# Substitutions in a minibinder directed at N5-carboxyaminoimidazole ribonucleotide mutase

A phenylalanine on a helix of N5-carboxyaminoimidazole ribonucleotide mutase marked the site examined here, together with nearby leucines, an arginine and an adjoining proline-rich loop. A 79-residue minibinder faced this surface with its β-strands, and in each trial a script made substitutions in the best design so far. All structures were computational predictions, and all outcomes were calculated from their interfaces rather than measured.

Target sequence: MGSRSDWPHLRPAQSYLRRQNIPTEVRVVSAHRTPLRLLGYARSARKRGLRILIAGAGGAAHLPGMAAALTPLPVLGVPIPGKALRGLDALLSIAQMPAGIPVATFPIGRKGALAAARFAASLLKNLP

Starting binder sequence: MKYDLNVVVEHEGKLYMIVFLNGILVSSSKLPPELVEKIKAALEERAKSLPKGEEVFVPLTIKFNGEEYRVFAQVFRVD

Predicted complex (target, then binder):
């Protein structure tokens, strides 16, 4: 996630995955403030044994797209509601990623976080 | 009927993604356009009985140009 304020919207995803006995880790990584941490995290994720990234971000939600550009892992994008546009700006930023760097796009907020977690669980059951 | 599709495609150990929102291709990994359309049609056929506002996970296999592609999608019925 891009900020700690995103956590209340994303917590349902971890809760769901833990009930499914799927190991999870949660990290705060700002695409704006800590670009080198994002680079290191995304490029090492597969080697560390991570299978899927769920990336939540508000505002101009650059985190999911930047992570998707840096990792071969599936990136599941969850737009986080902000003050002005209630998450529409985040949704549009995720959906408008250039061709060749797709990010799966889920509903805004808690519903999207839960839907992303369900899809991640289903992928893990079916991927080699 | 209109669907949102979040699609993961596996072929020869590599993963590709395809995203449709409201029936419109929004983003795709580099894949042959004919394959992308075949995948979309197969997913929508498998989900044609899905009620409005509901979602389903769809696993399927597509043969294209003599090769097999494994497809795993979240399909959401928009209208």

The phenylalanine, target Phe119, initially met binder Val8, Phe57 and Gln74. Binder Glu55 formed a salt bridge with target Arg118, while binder Asn6, Met17, Leu21, Ser27 and Ser28 lay along the target loop from Gly100 to Phe106.

Trial 1. Met17Phe, Leu21Val, Ser28Thr and Ala73Met were made together. Met17 had rested against target Pro74, Pro102 and Ala104, and Leu21 against target Thr105; Ser28 had shared a backbone hydrogen bond with target Gly100, and Ala73 had grazed target Phe119. The variant's predicted binding fell far short of the starting design's. No reliable pose emerged, leaving the cause unclear, although a rigid ring may have fitted poorly in place of flexible methionine.

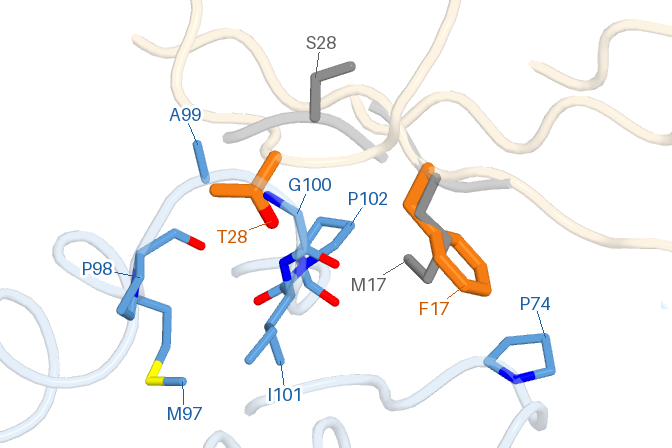
Met17Phe and Ser28Thr, overlaid on the earlier pose near target Pro74, Gly100 and Pro102, with old side chains gray, new ones orange and target residues blue. Dashes in these pictures mark polar contacts in a single prediction; the text goes by what most predictions agree on, which may be fewer bonds.

Trial 2. Val56Ile enlarged a residue on the fourth strand that had made no consistent contact with the target. According to the model, it probably impaired recognition. The variant could not be placed with confidence, and the contacts offered no explanation.

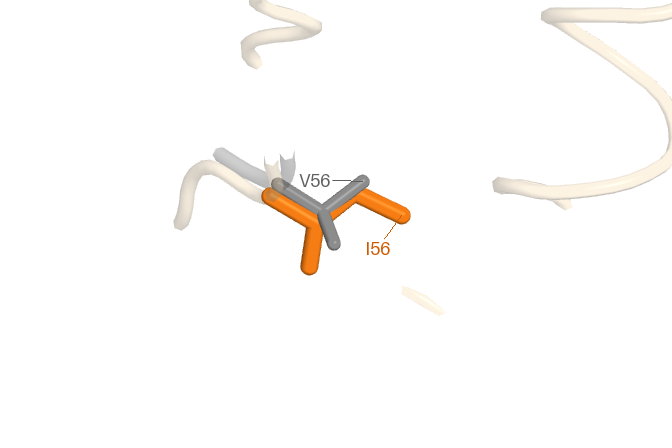
Val56Ile, with no target residue near enough to be drawn.

Trial 3. Asn6Gln and Val8Leu, on the first strand, accompanied Ser29Leu and Pro59Gln. Asn6 had lain against target Ala104 and Phe106 and hydrogen-bonded to the backbone of target Thr105, while Val8 had met target Phe119 and Leu123. Ser29 had only brushed target Gly100 and Pro102, and Pro59 target Asn126. In silico, the set was expected to lower affinity sharply. The pose was uncertain, but longer side chains at positions 6 and 8 may have crowded the interface.

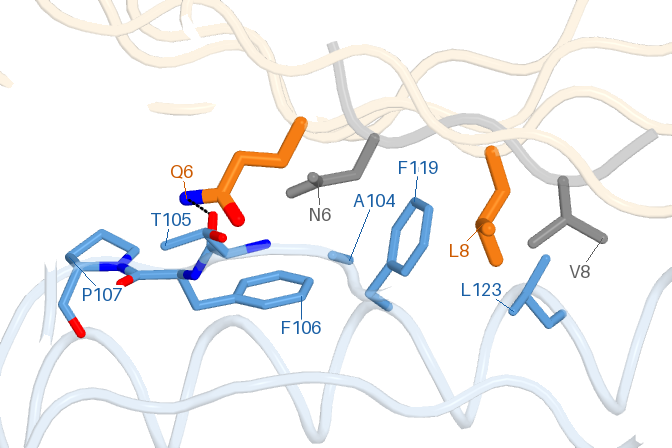
Asn6Gln and Val8Leu beside target Ala104, Thr105, Phe106, Phe119 and Leu123.

Trial 4. Phe57Tyr was paired with Arg70Lys. Phe57, on the fourth strand, had contacted target Phe119, Ser122 and Asn126, whereas Arg70, on the fifth, had scarcely reached target Asn126 and Pro128. The prediction was that binding was markedly down. Without a dependable pose, the loss could not be assigned to either substitution.

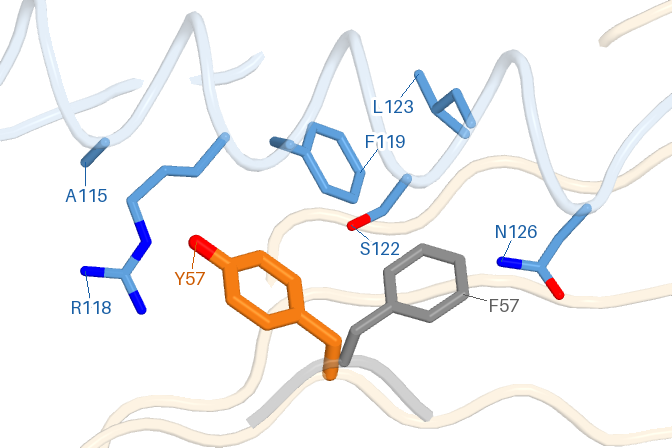
Phe57Tyr near target Arg118, Phe119, Ser122 and Asn126.

Trial 5. Val8Ala, Met17Leu, Phe72Gln and Gln74Phe were combined. Val8 had faced the target helix and Met17 the target prolines; on the fifth strand, Phe72 had covered target Leu123, Asn126 and Leu127, and Gln74 had met target Phe106 and Phe119. Affinity was estimated to be far lower than that of the starting design, which remained the best design so far. No trustworthy pose was obtained, though shrinking residue 8 and making residue 72 polar plausibly removed hydrophobic cover from the target helix.

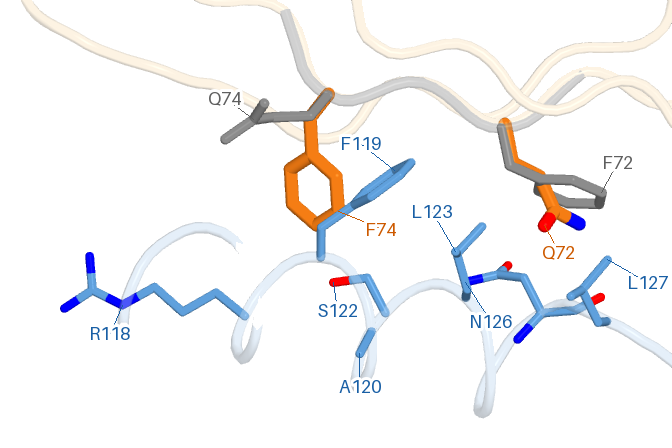
Phe72Gln and Gln74Phe, overlaid on the earlier pose beside target Phe119, Leu123, Asn126 and Leu127.

Trial 6. Phe72Ile and Gln74Tyr altered the same fifth-strand positions, which had faced the target's leucines and phenylalanines respectively. In predicted binding the variant outperformed the starting design, and both substitutions were carried forward. Ile72 still met target Leu123, Asn126 and Leu127, and Tyr74 target Phe106 and Phe119. Elsewhere, binder Glu10 reached target Leu127, binder Met17 added target Val103, and binder Phe57 exchanged target Ser122 and Asn126 for Arg118, while binder Ser28 lost its hydrogen bond. A compact aliphatic group beside the leucines and a ring beside the phenylalanines may have seated the sheet better, but their contributions were not separated.

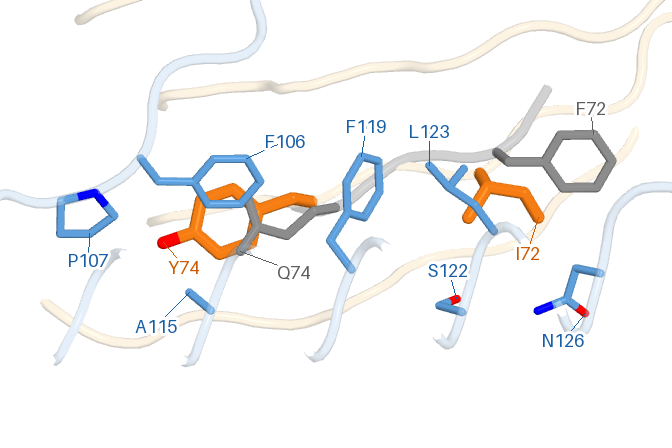
Phe72Ile and Gln74Tyr with target Phe106, Phe119, Leu123 and Asn126.

Trial 7. Asn6Trp and Arg70Ser replaced residues that, in the best design so far, had hydrogen-bonded to the target backbone at Thr105 and Asn126 respectively. The model indicated that the pair probably impaired recognition severely. The pose was unresolved; tryptophan may have been too bulky for the loop, and serine too short to keep the bond.

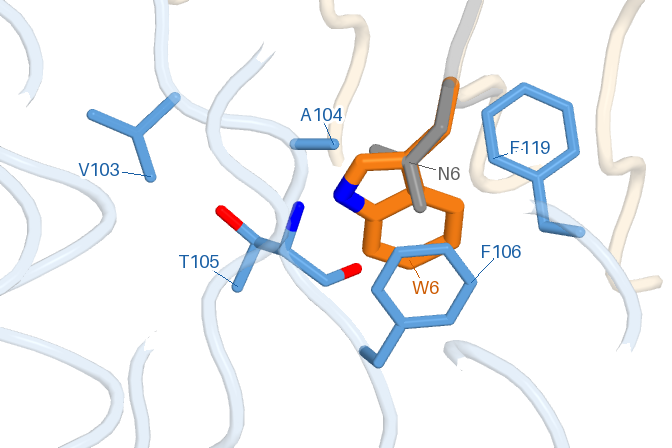
Asn6Trp, overlaid on the earlier pose near target Ala104, Thr105 and Phe106.

Trial 8. Phe57Asn and Tyr74Leu replaced the rings that had met target Phe119, the first also touching target Arg118 and the second target Phe106. In silico, they were expected to reduce affinity greatly. No credible pose remained, but the result was consistent with a preference for aromatic surface around target Phe119.

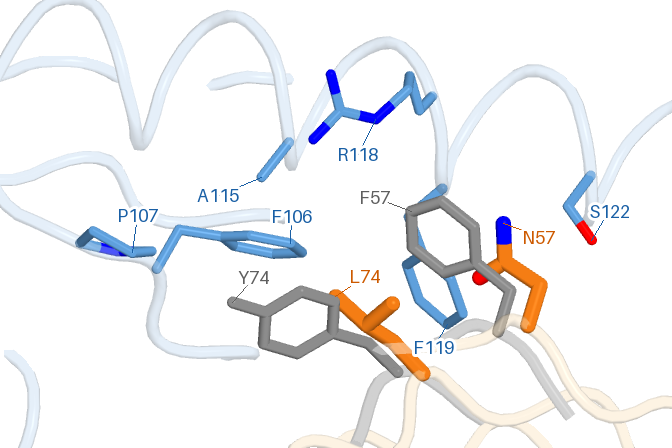
Tyr74Leu and Phe57Asn beside target Phe106, Arg118 and Phe119.

Trial 9. Leu60Ile was made with Arg70Lys. Leu60, on the fourth strand, had lacked a stable target contact, and Arg70 had bonded to the backbone of target Asn126. Predicted binding was up, and both substitutions were kept. Lys70 preserved the hydrogen bond and Ile60 gained no partner, so the contacts did not explain the gain.

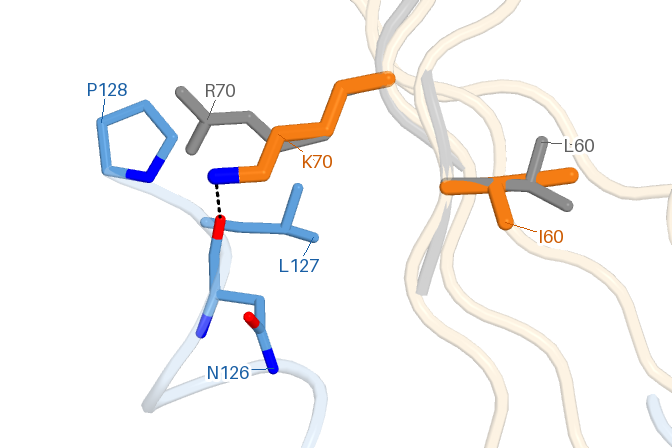
Arg70Lys and Leu60Ile, shown with target Asn126, Leu127 and Pro128.

Trial 10. Phe57Tyr, now alone, added a hydroxyl to the ring that had lain against target Arg118 and Phe119. Affinity was estimated to be lower than that of the best design so far. Tyr57 nevertheless retained both contacts and hydrogen-bonded to the backbone of target Ala115. In this setting, the bond perhaps failed to repay the cost of stripping water from the hydroxyl.

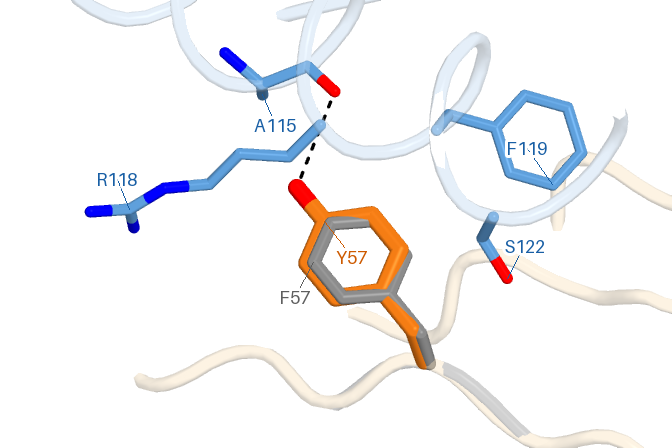
Phe57Tyr with target Ala115, Arg118 and Phe119.

Trial 11. Met17Leu and Ile72Leu were introduced together. Met17, on the second strand, had spanned target Pro74, Pro102, Val103 and Ala104, while Ile72 had by then covered target Ser122, Leu123, Asn126 and Leu127. In modelled binding the variant underperformed the best design so far. Leu17 missed target Pro74, and Leu72 traded target Asn126 and Leu127 for Phe119. Binder Lys70 lost its hydrogen bond, binder Glu10 shifted from target Leu127 to Pro128, and binder Val8 and Phe57 gained target Leu127 and Ser122 respectively. Since both substitutions preserved hydrophobicity, reach and branching probably mattered.

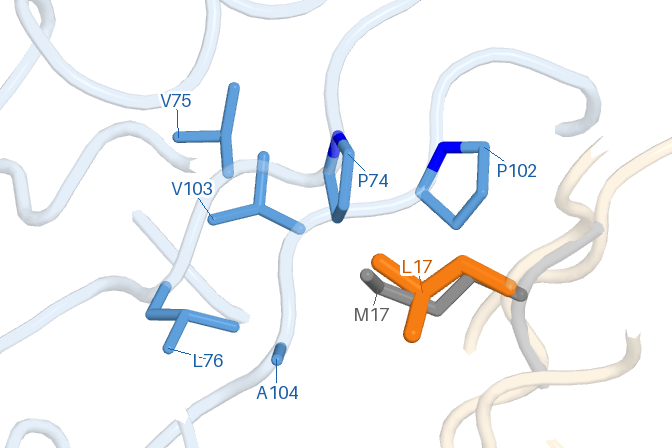
Met17Leu near target Pro74, Pro102, Val103 and Ala104.

Trial 12. Glu10Tyr changed a first-strand residue that had leaned on target Leu127. According to the model, it probably enhanced recognition, and it was retained. Tyr10 contacted both Leu127 and Pro128 of the target, whose nonpolar side chains presumably suited a broad ring better than a carboxylate.

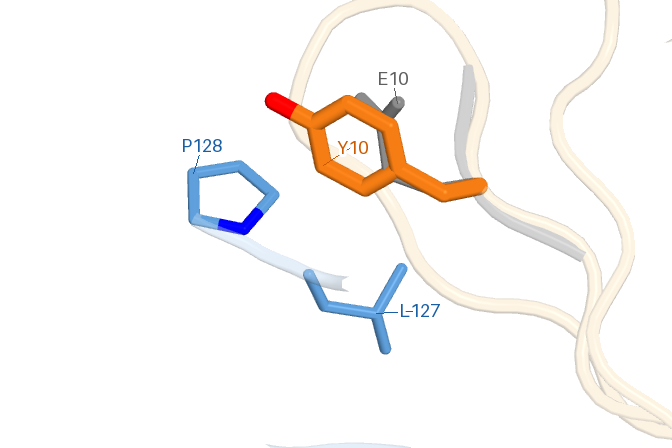
Glu10Tyr beside target Leu127 and Pro128.

Trial 13. Val56Ile, Phe57Tyr, Pro59Ala and Phe76Met were combined. Val56 had lacked a regular target partner, Phe57 had met target Arg118 and Phe119, and Pro59 and Phe76 had grazed target Asn126 and Lys111 respectively. In silico, the set was expected to raise affinity, and all four were carried forward. Met76 settled against target Pro107 and Tyr57 again bonded to the backbone of target Ala115, while Ile56 and Ala59 added no contacts. Because Val56Ile and Phe57Tyr had each fared worse alone in earlier designs, the gain may have arisen from the methionine contact, the removal of proline from a strand, or the combination.

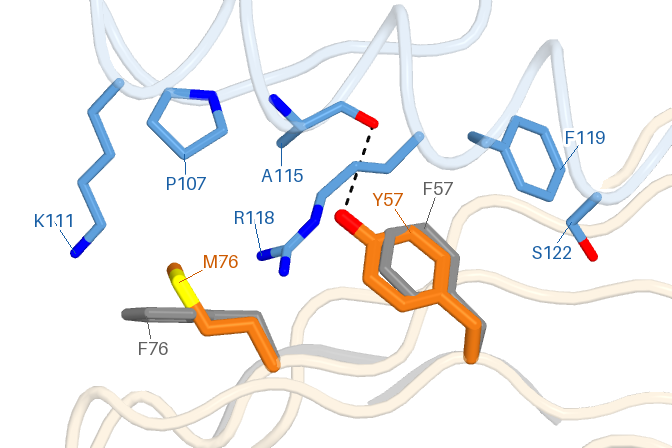
Phe57Tyr and Phe76Met with target Pro107, Lys111, Ala115, Arg118 and Phe119.

Trial 14. Asn6Gln was paired with Ser28Phe. Asn6 had held the target loop from Ala104 to Phe106, and Ser28, on the third strand, had lightly touched target Gly100 and Pro102. Computed binding was steeply down. Yet Gln6 kept the hydrogen bond and packing, adding contact with target Thr105, and Phe28 remained peripheral. Strain from the larger side chains was possible, but the contacts did not account for the loss.

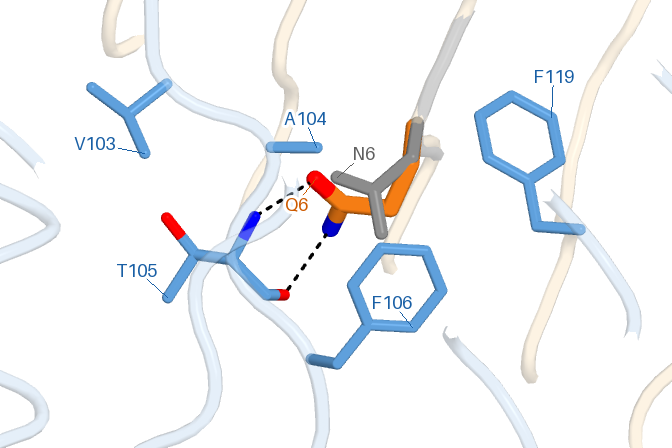
Asn6Gln beside target Ala104, Thr105 and Phe106.

Trial 15. Ser28Asn, Glu55Gln, Ala59Leu and Lys70Ala were made together. Glu55 had paired with target Arg118 and Lys70 with the backbone of target Asn126, whereas Ser28 and Ala59 had made only marginal contacts. Affinity was estimated to be much lower than that of the best design so far. Although the pose was unreliable, glutamine could not form a salt bridge nor alanine a side-chain hydrogen bond, and either loss may have contributed.

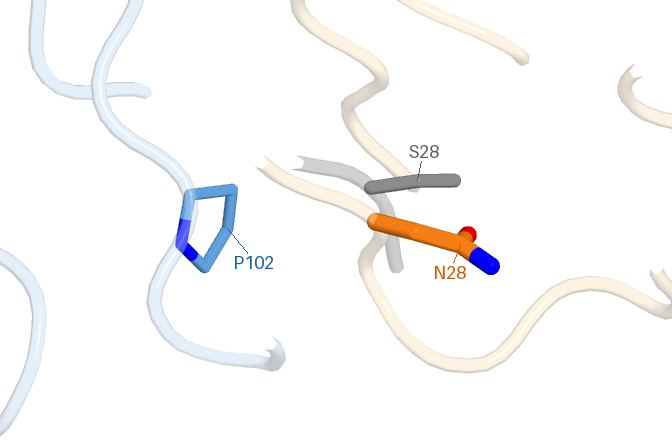
Ser28Asn near target Pro102.

Trial 16. Leu21Arg and Tyr57Asn accompanied the reversions Lys70Arg and Ile72Phe. Leu21 had touched target Thr105, and Tyr57 target Ala115, Arg118 and Phe119; Lys70 and Ile72 had engaged the end of the target helix. The variant's predicted binding lagged far behind that of the best design so far. Arg21 merely skimmed the target, Asn57 retained only target Phe119, Phe72 lacked the contact with target Ser122, and Arg70 kept the hydrogen bond. Binder Ser27 gained target Ala99, but binder Met17 lost target Val103. Thinner packing at several positions was the likely cause.

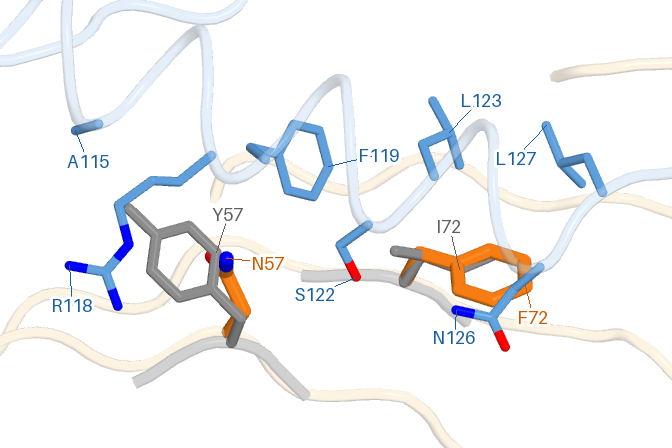
Ile72Phe and Tyr57Asn with target Ala115, Arg118, Phe119, Leu123 and Leu127.

Trial 17. His11Val and Ser29Thr changed a first-strand residue without a lasting target contact and a loop residue that had brushed target Pro102. The model suggested that recognition was probably left intact, and the pair was not adopted. Val11 and Thr29 stayed as peripheral as their predecessors, which may explain the similar result, although binder Met76 lost contact with target Pro107.

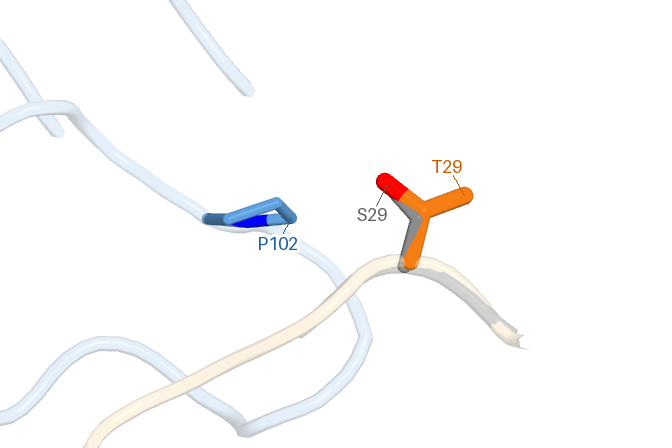
Ser29Thr near target Pro102.

The best design overall came from trial 13 and was predicted to bind far better than the starting design, with a confidently modelled interface. It carried Glu10Tyr, Val56Ile, Phe57Tyr, Pro59Ala, Leu60Ile, Arg70Lys, Phe72Ile, Gln74Tyr and Phe76Met.

Final binder sequence: MKYDLNVVVYHEGKLYMIVFLNGILVSSSKLPPELVEKIKAALEERAKSLPKGEEIYVAITIKFNGEEYKVIAYVMRVD

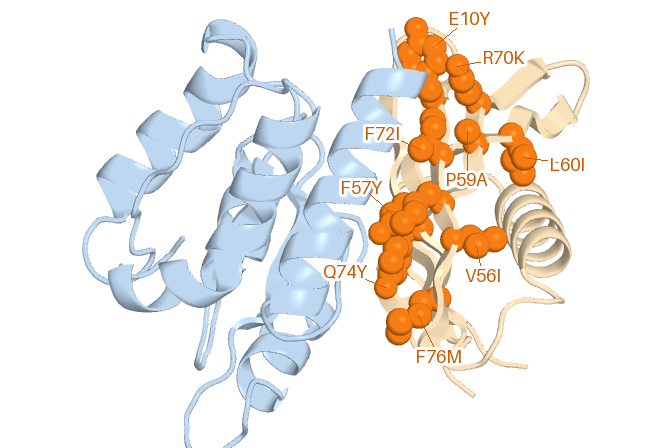
The final complex, with the target pale blue, the binder pale orange and side chains differing from the start as orange spheres.

Taken together, the predictions favored a largely hydrophobic sheet face covering both the target helix and its neighboring loop. Around target Phe119, this meant aromatic rings at binder positions 57 and 74 and a compact valine at 8. Toward target Leu123, Leu127 and Pro128, it meant isoleucine at 72 and tyrosine at 10, the only substitution to improve the prediction when tested alone. Flexible methionines at 17 and 76 met target prolines, supported by binder Leu15, Leu21 and Ser27. The favored polar anchors were binder Asn6 and Lys70 against the target backbone, and binder Glu55 opposite target Arg118.

The predictions disfavored variants with larger residues at binder positions 6 or 28, asparagine at 57, replacements for Met17, or loss of the charged anchors, although each of these changes was tested only alongside others. They also cautioned against treating similar hydrophobic side chains as interchangeable, or taking an added hydrogen bond as sufficient evidence of a better fit.